# Designing a nanobody against a DUF1844 domain-containing protein

The target is a DUF1844 domain-containing protein from the PVC group: MPEASFSFFVTTLAMQATIALGDVPEPQTNKSQENLPQAKFIVDTLGMLQEKTKGNLTQEEAALIEGVLYELRMSYVQKTGGKK

The starting nanobody, numbered sequentially along its chain: QVQLVETGGGLVQAGGSLRLSCAASGNISDAFYNGWYRQAPGKQRELVAAIDFFGNTYYADSVQGRFTISRDNAKNAVYLQMNSLTPEDTAVYFCNAIRFEGSAGSLFKPYWGQGTQVTVSS

In silico complex, binder last:
């Protein structure tokens, strides 16, 4: 059983965003589909969580959410062709 | 680096059972998805069963009620119990894991085993 933790929660949101970006197939169907509005919502949610937890994360937790946000935002930009 | 190894395949008569095991050389307890796929000669690889990080299970219609996927995080292993086998189940069975990597350019990486042959004779 996974233990409830900040790192695990961030990683679950990252997986949902990665699926919404079409970068990993949906596990239940094994099919990839883009849902960019949903991906943006999840990425924005992670950004909000980073801000609300600022100053209250371990060094490892802070590095995790920062790295996750960097990668997801890069993918989102690539999917939108560089527009916003 | 994660390596996945399938065991438990073999020859079995129709109506019989087999239990496939997938052992990982790296930690897969934080994998978001573990799956079993199969590929029969001349056909595309197809999903057989999957288990997500919460333990929810999913099955192809053709195996529903006959196959059971399970995961033992303490042993770092995933299993497929196959009952009531028919010749149509004959295929190479592959295990799969999707693991969080956090690497530049890819947060999640799929890993595949080499496959194990299951042959169901009539």
């Amino acid at each position: 059983m996974p233990e409830a933790s900040f790192s695990f929660f961030v990683t679950t949101l990252a997986m949902q965003a990665t699926i919404a970006l079409g970068d990993v197939p949906e596990p239940q169907t094994n099919k990839s589909q883009e849902n960019l509005p949903q991906a943006k919502f999840i990425v924005d949610t992670l950004g909000m969580l980073q801000e609300k937890t600022k100053g209250n994360l371990t060094q490892e937790e802070a590095a995790l959410i920062e790295g996750v946000l960097y990668e997801l935002r890069m993918s989102y930009v690539q999917k939108t062709g560089g527009k916003k | 680096q994660v390596q996945l190894v399938e065991t438990g395949g073999g020859l079995v008569q129709a109506g019989g059972s087999l239990r496939l095991s997938c052992a990982a050389s790296g930690n897969i307890s934080d994998a978001f998805y573990n799956g079993w796929y199969r590929q029969a000669p001349g056909k595309q690889r197809e999903l057989v069963a999957a288990i997500d990080f919460f333990g929810n299970t999913y099955y192809a219609d053709s195996v529903q009620g006959r196959f059971t996927i399970s995961r033992d995080n303490a042993k770092n292993a995933v299993y497929l119990q196959m009952n009531s086998l028919t010749p149509e189940d004959t295929a190479v069975y592959f295990c799969n894991a999707i693991r969080f990597e956090g690497s530049a350019g890819s947060l999640f990486k799929p890993y595949w085993g080499q496959g194990t042959q299951v042959t169901v004779s009539s």

All structures and binding effects here are computed estimates that only experiments could confirm.

1. What happens with Y58S in the nanobody's CDR2? Predicted affinity is essentially unchanged. Tyr58 both packs against and hydrogen-bonds to Gln28, in a target loop. Serine keeps a hydrogen bond, so the ring seems dispensable here, although the binder's Tyr33 loses its bond to the backbone of target Pro27. The starting design remains the parent.

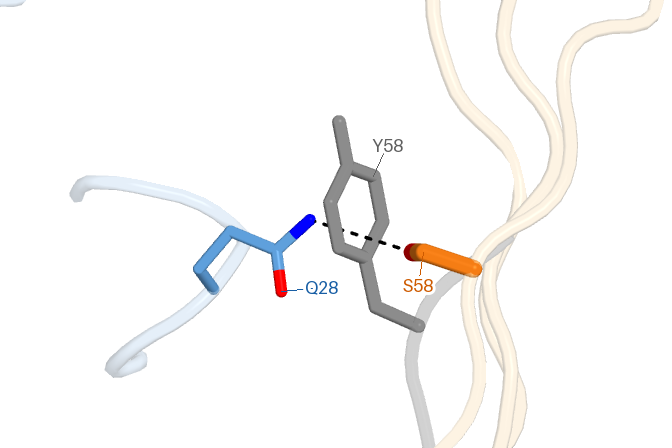
Y58S beside target Gln28, with the old side chain in gray, the new one in orange and target residues in blue. Only one of the repeated predictions is pictured each time, with dashes for its possible hydrogen bonds; the text follows the consensus of the predictions, so the two can differ.

2. How do F32N and N34L fare in CDR1? The pair is predicted to diminish binding and is dropped. Phe32 covers Thr11, Thr12 and Met15 on a target helix, while the shorter asparagine reaches only Met15. The binder's Tyr33 also loses its backbone bond. Position 34 has no stable contact either way, so lost coverage at 32 is a likely cause, though an effect of Leu34 on the fold cannot be excluded.

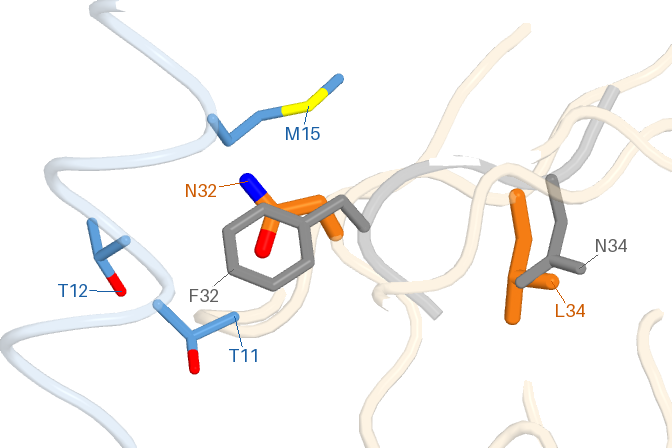
F32N and N34L with target Thr11, Thr12 and Met15.

3. What does F100T do in CDR3? Predicted affinity decreases sharply, and the parent stays. Phe100 rests against target Thr11, Leu64 and Val68, a mostly nonpolar patch spanning two helices. With threonine, the complex cannot be modelled reliably. A short, branched side chain probably cannot fill the space the ring occupies.

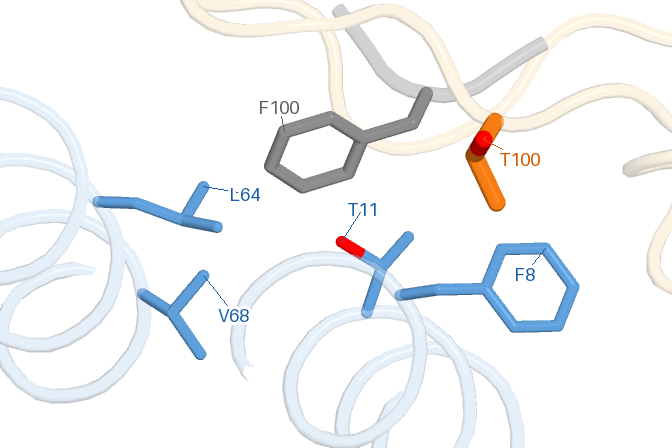
F100T with target Phe8, Thr11, Leu64 and Val68.

4. What comes of Y33L in CDR1 with A104G in CDR3? The design is level with the parent by the score and is not kept. Leucine still packs against target Pro27 but has no hydroxyl to bond with its backbone, and the binder's Tyr37 leaves target Asn30. Position 104 only grazes target Glu71 as either residue. The lost contacts appear to matter little in this parent.

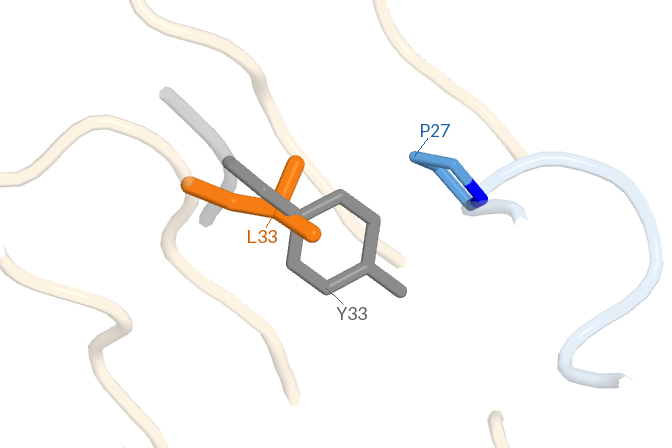
Y33L next to target Pro27.

5. How does CDR3 respond to F100Y and F108L? This step is far inferior by the score and is discarded. In the parent, Phe100 meets target Thr11, Leu64 and Val68, while Phe108 lies across target Thr11, Ala14, Met15 and Thr18. The variant has no trustworthy binding arrangement. Either the added hydroxyl or the loss of a broad ring at 108 could be responsible.

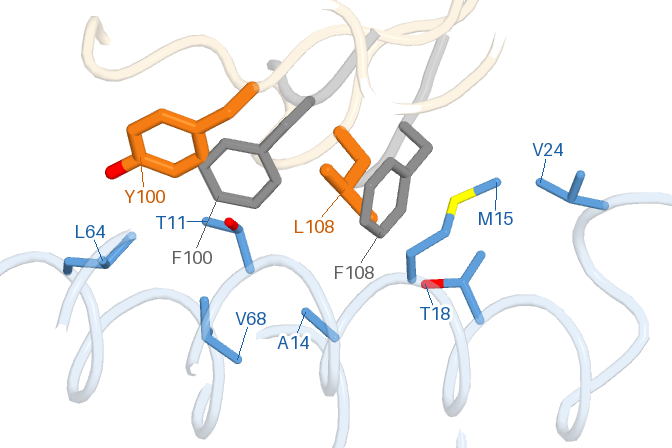
F108L and F100Y with target Thr11, Ala14, Met15, Thr18, Val24, Leu64 and Val68.

6. What about F32Q, F54L and A104P, one in each CDR? Predicted affinity holds about steady, so the parent stays. Gln32 hydrogen-bonds to target Thr11 and Thr12 while still packing against Thr12 and Met15. Leu54 makes no lasting contact, and Pro104 merely brushes target Glu71. The new bonds may be offset by losses, as the binder's Tyr33 gives up its backbone bond and Phe108 leaves target Thr11.

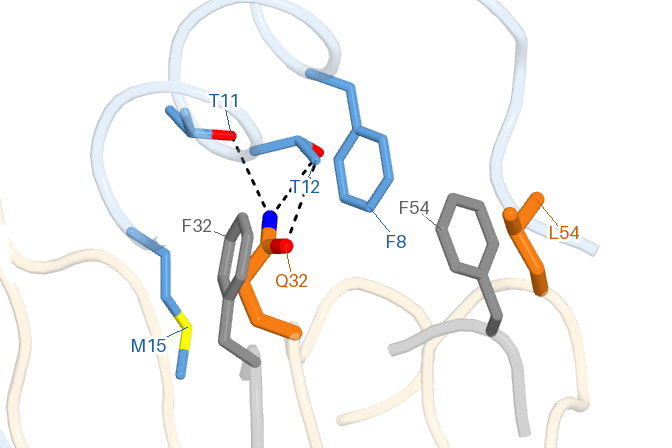
F32Q and F54L with target Phe8, Thr11, Thr12 and Met15.

7. And if F32Q and F54L come with G102Y in CDR3? Predicted affinity increases, and this becomes the parent. Gln32 again bonds to both target threonines, its amide suiting their hydroxyls. Leu54 now reaches target Met1, and the binder's Tyr33 adds Met15, although the two losses of step 6 recur. Tyr102 lies against target Gly67 and Glu71, where glycine had no stable contact. That added surface may help, but no replacement is tested alone.

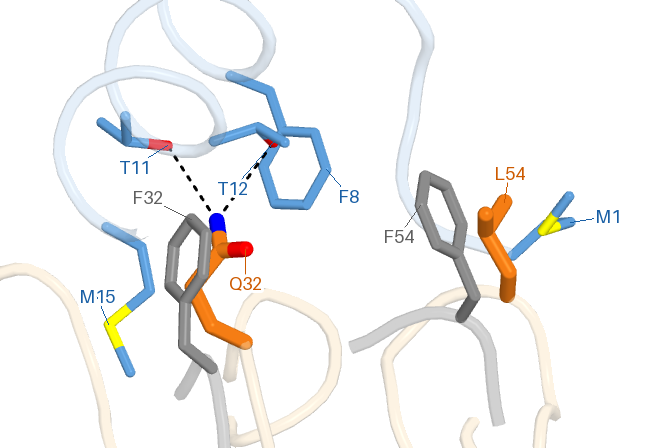
F32Q and F54L with target Met1, Phe8, Thr11, Thr12 and Met15.

8. What is the effect of Y33T with G105K? They are predicted to diminish binding greatly and are dropped. In the parent, Tyr33 spans target Met15 and Pro27, and the backbone of CDR3's Gly105 bonds to target Glu71. The variant cannot be placed on the target with confidence. Threonine may be too short to span that gap, or lysine may disturb a loop shape that relies on glycine's flexibility.

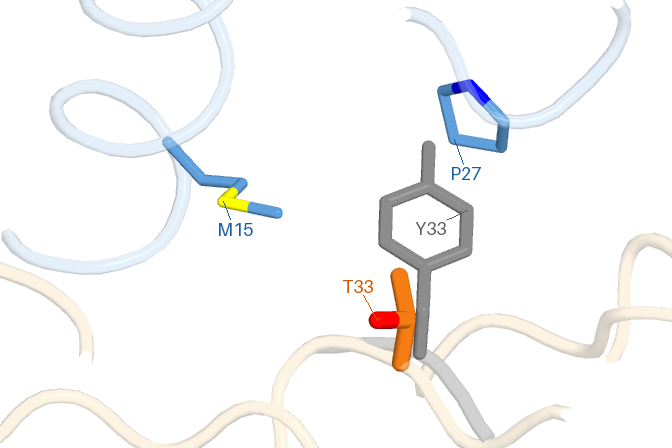
Y33T with target Met15 and Pro27.

9. How do Q32Y and G105H compare with the parent? They are inferior by the score, and neither is kept. Tyr32 packs broadly against target Phe8, Thr11, Thr12 and Met15, but retains only the Thr11 hydrogen bond. His105 lacks glycine's backbone bond to target Glu71, and the binder's Tyr33 loses Met15. The extra packing apparently fails to repay these losses.

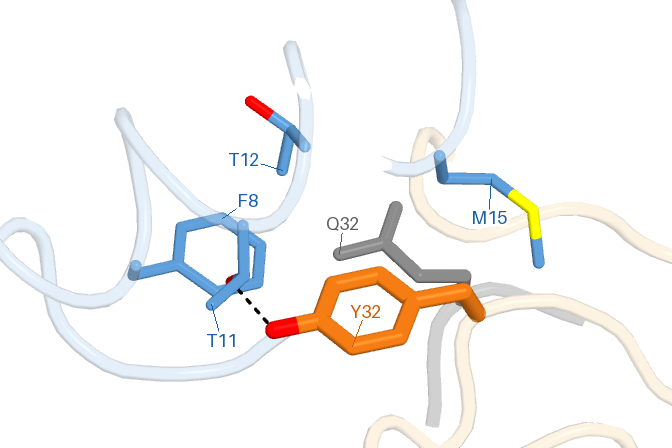
Q32Y with target Phe8, Thr11, Thr12 and Met15.

10. What happens when CDR3 takes on charges through I98E and Y102R? Predicted affinity decreases, leaving the parent in place. Ile98 packs against target Met15, which glutamate hardly reaches. Arg102 keeps tyrosine's contacts with target Gly67 and Glu71 but forms no salt bridge. Putting a charge beside the nonpolar methionine is the more plausible cost, though the two are not separated.

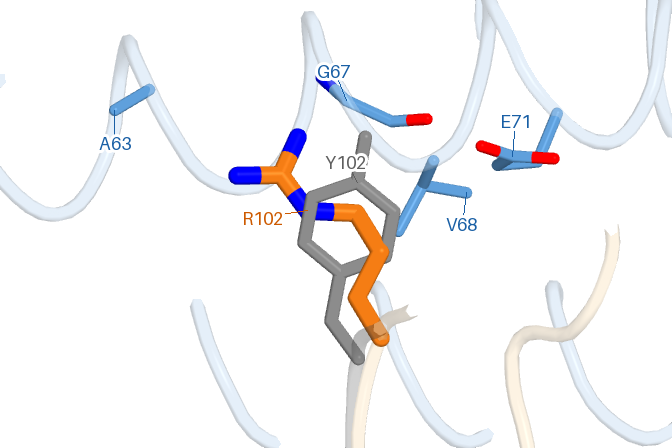
Y102R with target Ala63, Gly67, Val68 and Glu71.

11. What do Y102F, G105S and L107Y do together? This CDR3 trio is far inferior by the score and is set aside. All three parent residues meet one target helix: Tyr102 at Gly67 and Glu71, Gly105 at Glu71, and Leu107 at Val68, Glu71 and Leu72. No dependable model of the new complex emerges. Tyrosine may crowd a site suited to leucine, or the loop may need its glycine.

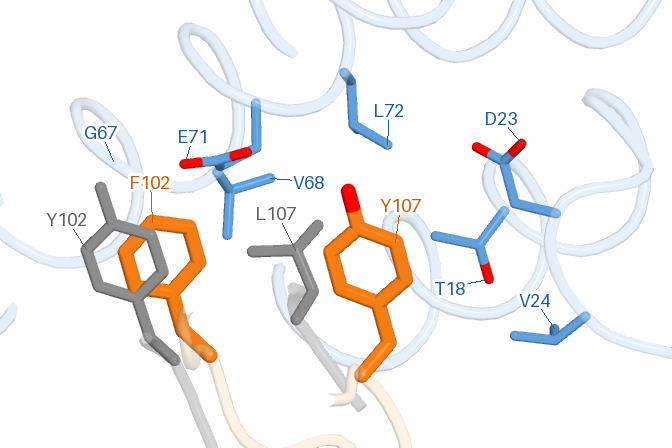
L107Y and Y102F with target Thr18, Asp23, Val24, Gly67, Val68, Glu71 and Leu72.

12. Does S106T in CDR3 make a difference? Predicted affinity hardly moves, and serine stays. Both residues only skim target Glu71, so the added methyl group probably has little to pack against or collide with.

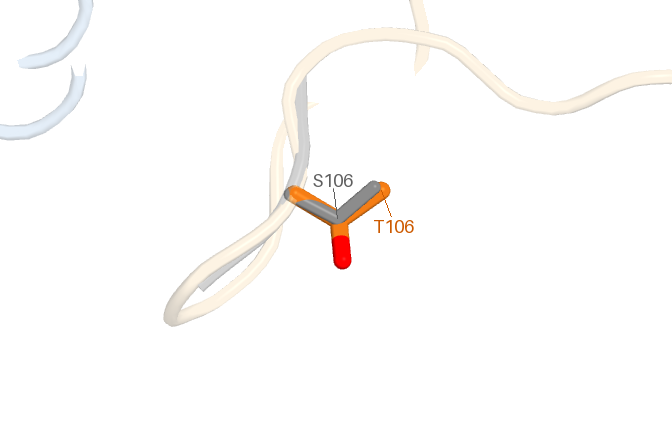
S106T, with no target residue close enough to be drawn.

13. How does Y58S fare in the current parent? It is predicted to boost binding and is carried forward. Tyr58 here only packs against target Gln28, whereas serine also bonds to that residue's backbone. The binder's Tyr33 gains a hydrogen bond to target Gln16 and contact with Gln28, and framework Leu47 meets target Thr29. The smaller residue may let the target loop settle closer. Since it was neutral in step 1, its value seems to depend on the rest of the binder.

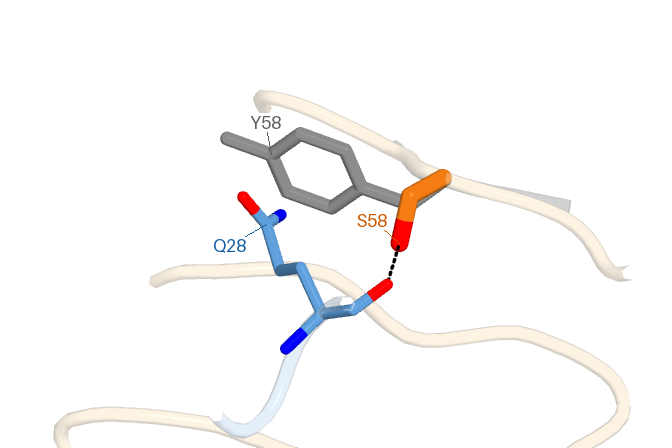
Y58S beside target Gln28.

14. What follows from restoring two starting residues with Q32F and S58Y? Predicted affinity decreases steeply, and the parent stands. Phe32 packs widely but cannot hydrogen-bond to target Thr11 or Thr12, and Tyr58 lacks the bond to the target's Gln28 backbone. The binder's Tyr33 loses Met15 and Gln16, and its Asp30 leaves target Phe8, although Gly105 picks up its Glu71 bond. The drop exceeds the gain in step 13, suggesting that Gln32 matters too.

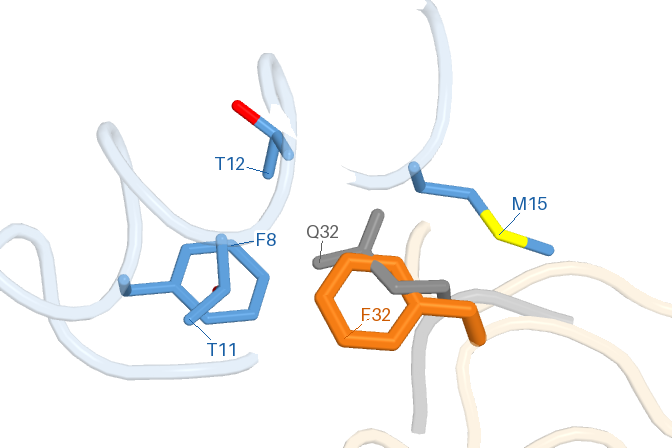
Q32F with target Phe8, Thr11, Thr12 and Met15.

15. What does Y102S do on its own? The design roughly ties with the parent by the score, and tyrosine stays. Tyr102 packs against target Gly67 and Glu71 and here also hydrogen-bonds to Glu71, while serine holds none of these contacts. They seem to add little in this parent, which cautions against crediting step 7 to tyrosine alone.

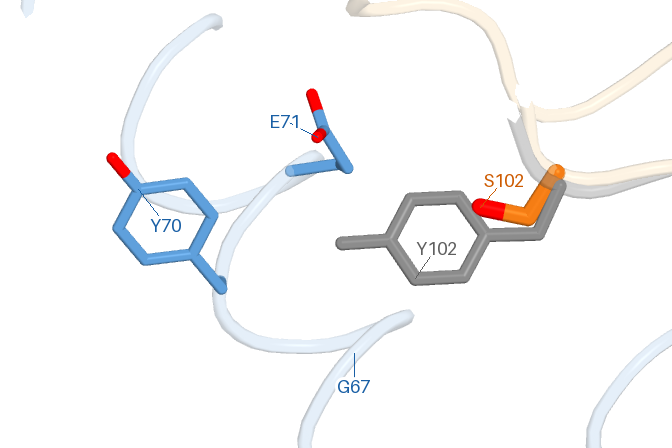
Y102S with target Gly67, Tyr70 and Glu71.

16. How does F100Y fare alongside A104P? The pair is superior by the score and becomes the parent. Tyr100 keeps phenylalanine's contacts with target Thr11, Leu64 and Val68. Pro104 just grazes target Glu71, and the neighbouring Gly105 regains its backbone bond to that residue. Proline may steady the loop, though it brought no net gain in step 6. Tyrosine is tolerated here, which points toward F108L as the problem in step 5.

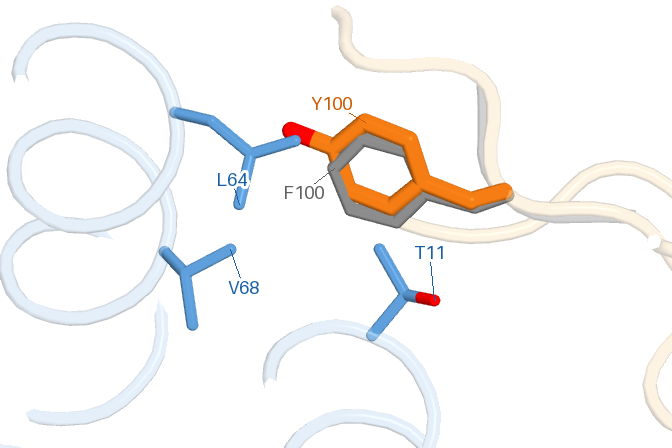
F100Y with target Thr11, Leu64 and Val68.

17. What about Q32F with S58K? They are predicted to diminish binding severely and are not kept. Phe32 again forfeits the bonds to target Thr11 and Thr12, and Lys58 packs against target Gln28 without bonding to its backbone. The binder's Tyr33 loses Gln16 and Gln28, and its Leu47 loses Thr29. As in step 14, packing seems a poor substitute for these hydrogen bonds.

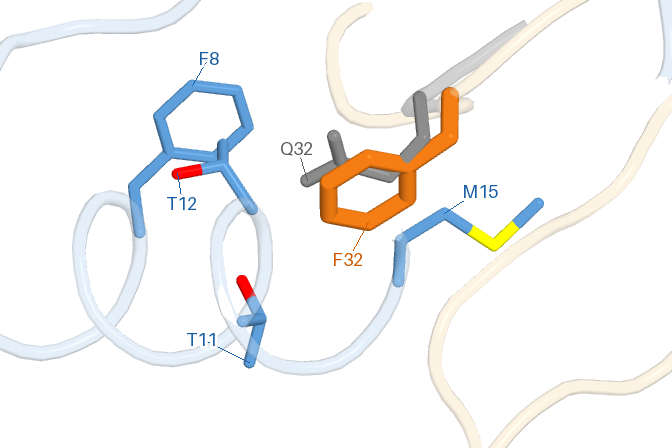
Q32F with target Phe8, Thr11, Thr12 and Met15.

18. What comes of D30N in CDR1 and T57Y in CDR2? Predicted affinity decreases by a wide margin, so the parent stays. Asn30 lacks the contact that Asp30 makes with target Phe8, and Tyr57 loses threonine's light touch on target Gln28. The binder's Gln32 also lets go of Phe8 and Thr12, including a hydrogen bond. Asp30 may help position CDR1, but bulk at 57 could contribute as well.

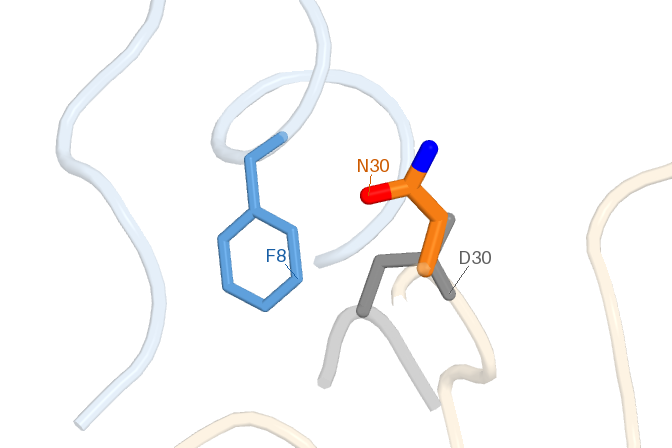
D30N beside target Phe8.

19. What do T57A in CDR2 and P110D in CDR3 do? Predicted affinity increases, and both are carried forward. Ala57, like threonine, only brushes target Gln28, and position 110 has no stable target contact as either residue. The contacts do not explain this gain.

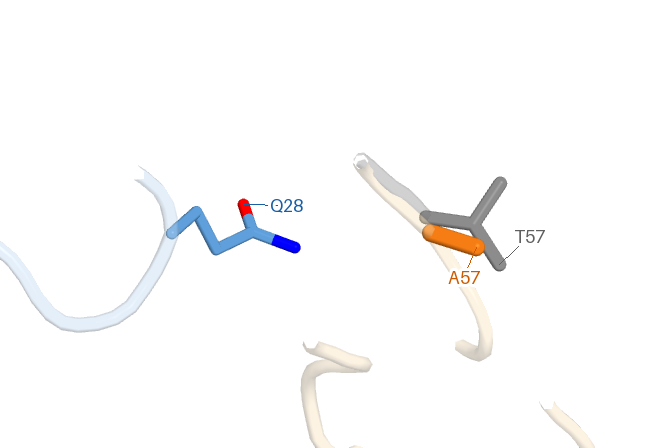
T57A beside target Gln28.

The design from step 19 is the best overall and is far superior to the start by the score, with a confidently modelled interface. It carries F32Q, F54L, T57A, Y58S, F100Y, G102Y, A104P and P110D.

Its sequence is: QVQLVETGGGLVQAGGSLRLSCAASGNISDAQYNGWYRQAPGKQRELVAAIDFLGNASYADSVQGRFTISRDNAKNAVYLQMNSLTPEDTAVYFCNAIRYEYSPGSLFKDYWGQGTQVTVSS

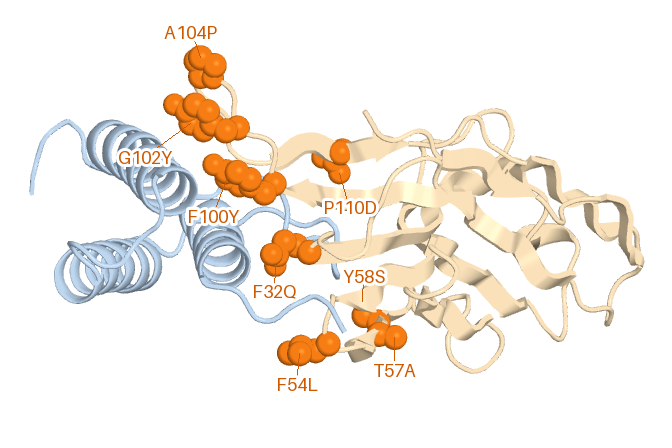
The whole final complex, with the target in pale blue, the binder in pale orange and side chains that differ from the start as orange spheres.

For this target, the predictions favor a nonpolar CDR3 core. Binder position 100 suits an aromatic ring against target Thr11, Leu64 and Val68. Ile98 covers target Met15, Phe108 covers Ala14, Met15 and Thr18, and Leu107 covers Val68, Glu71 and Leu72. Gly105 offers its backbone to target Glu71, while binder positions 102 and 106 look more forgiving.

Around that core, the predictions favor well-placed hydrogen bonds: glutamine at binder position 32 for target Thr11 and Thr12, tyrosine at 33 for target Gln16, and a small serine at 58 for the backbone of target Gln28. The binder's Asp30, beside target Phe8, also seems worth keeping.

The clearest thing to avoid is threonine at binder position 100. The predictions also lean against a charge at 98, a smaller residue at 108, replacing Gly105, and bulky side chains at 57 or 58 or rings at 32 once the polar contacts are in place. Most of those warnings come from combined replacements, so they are less certain.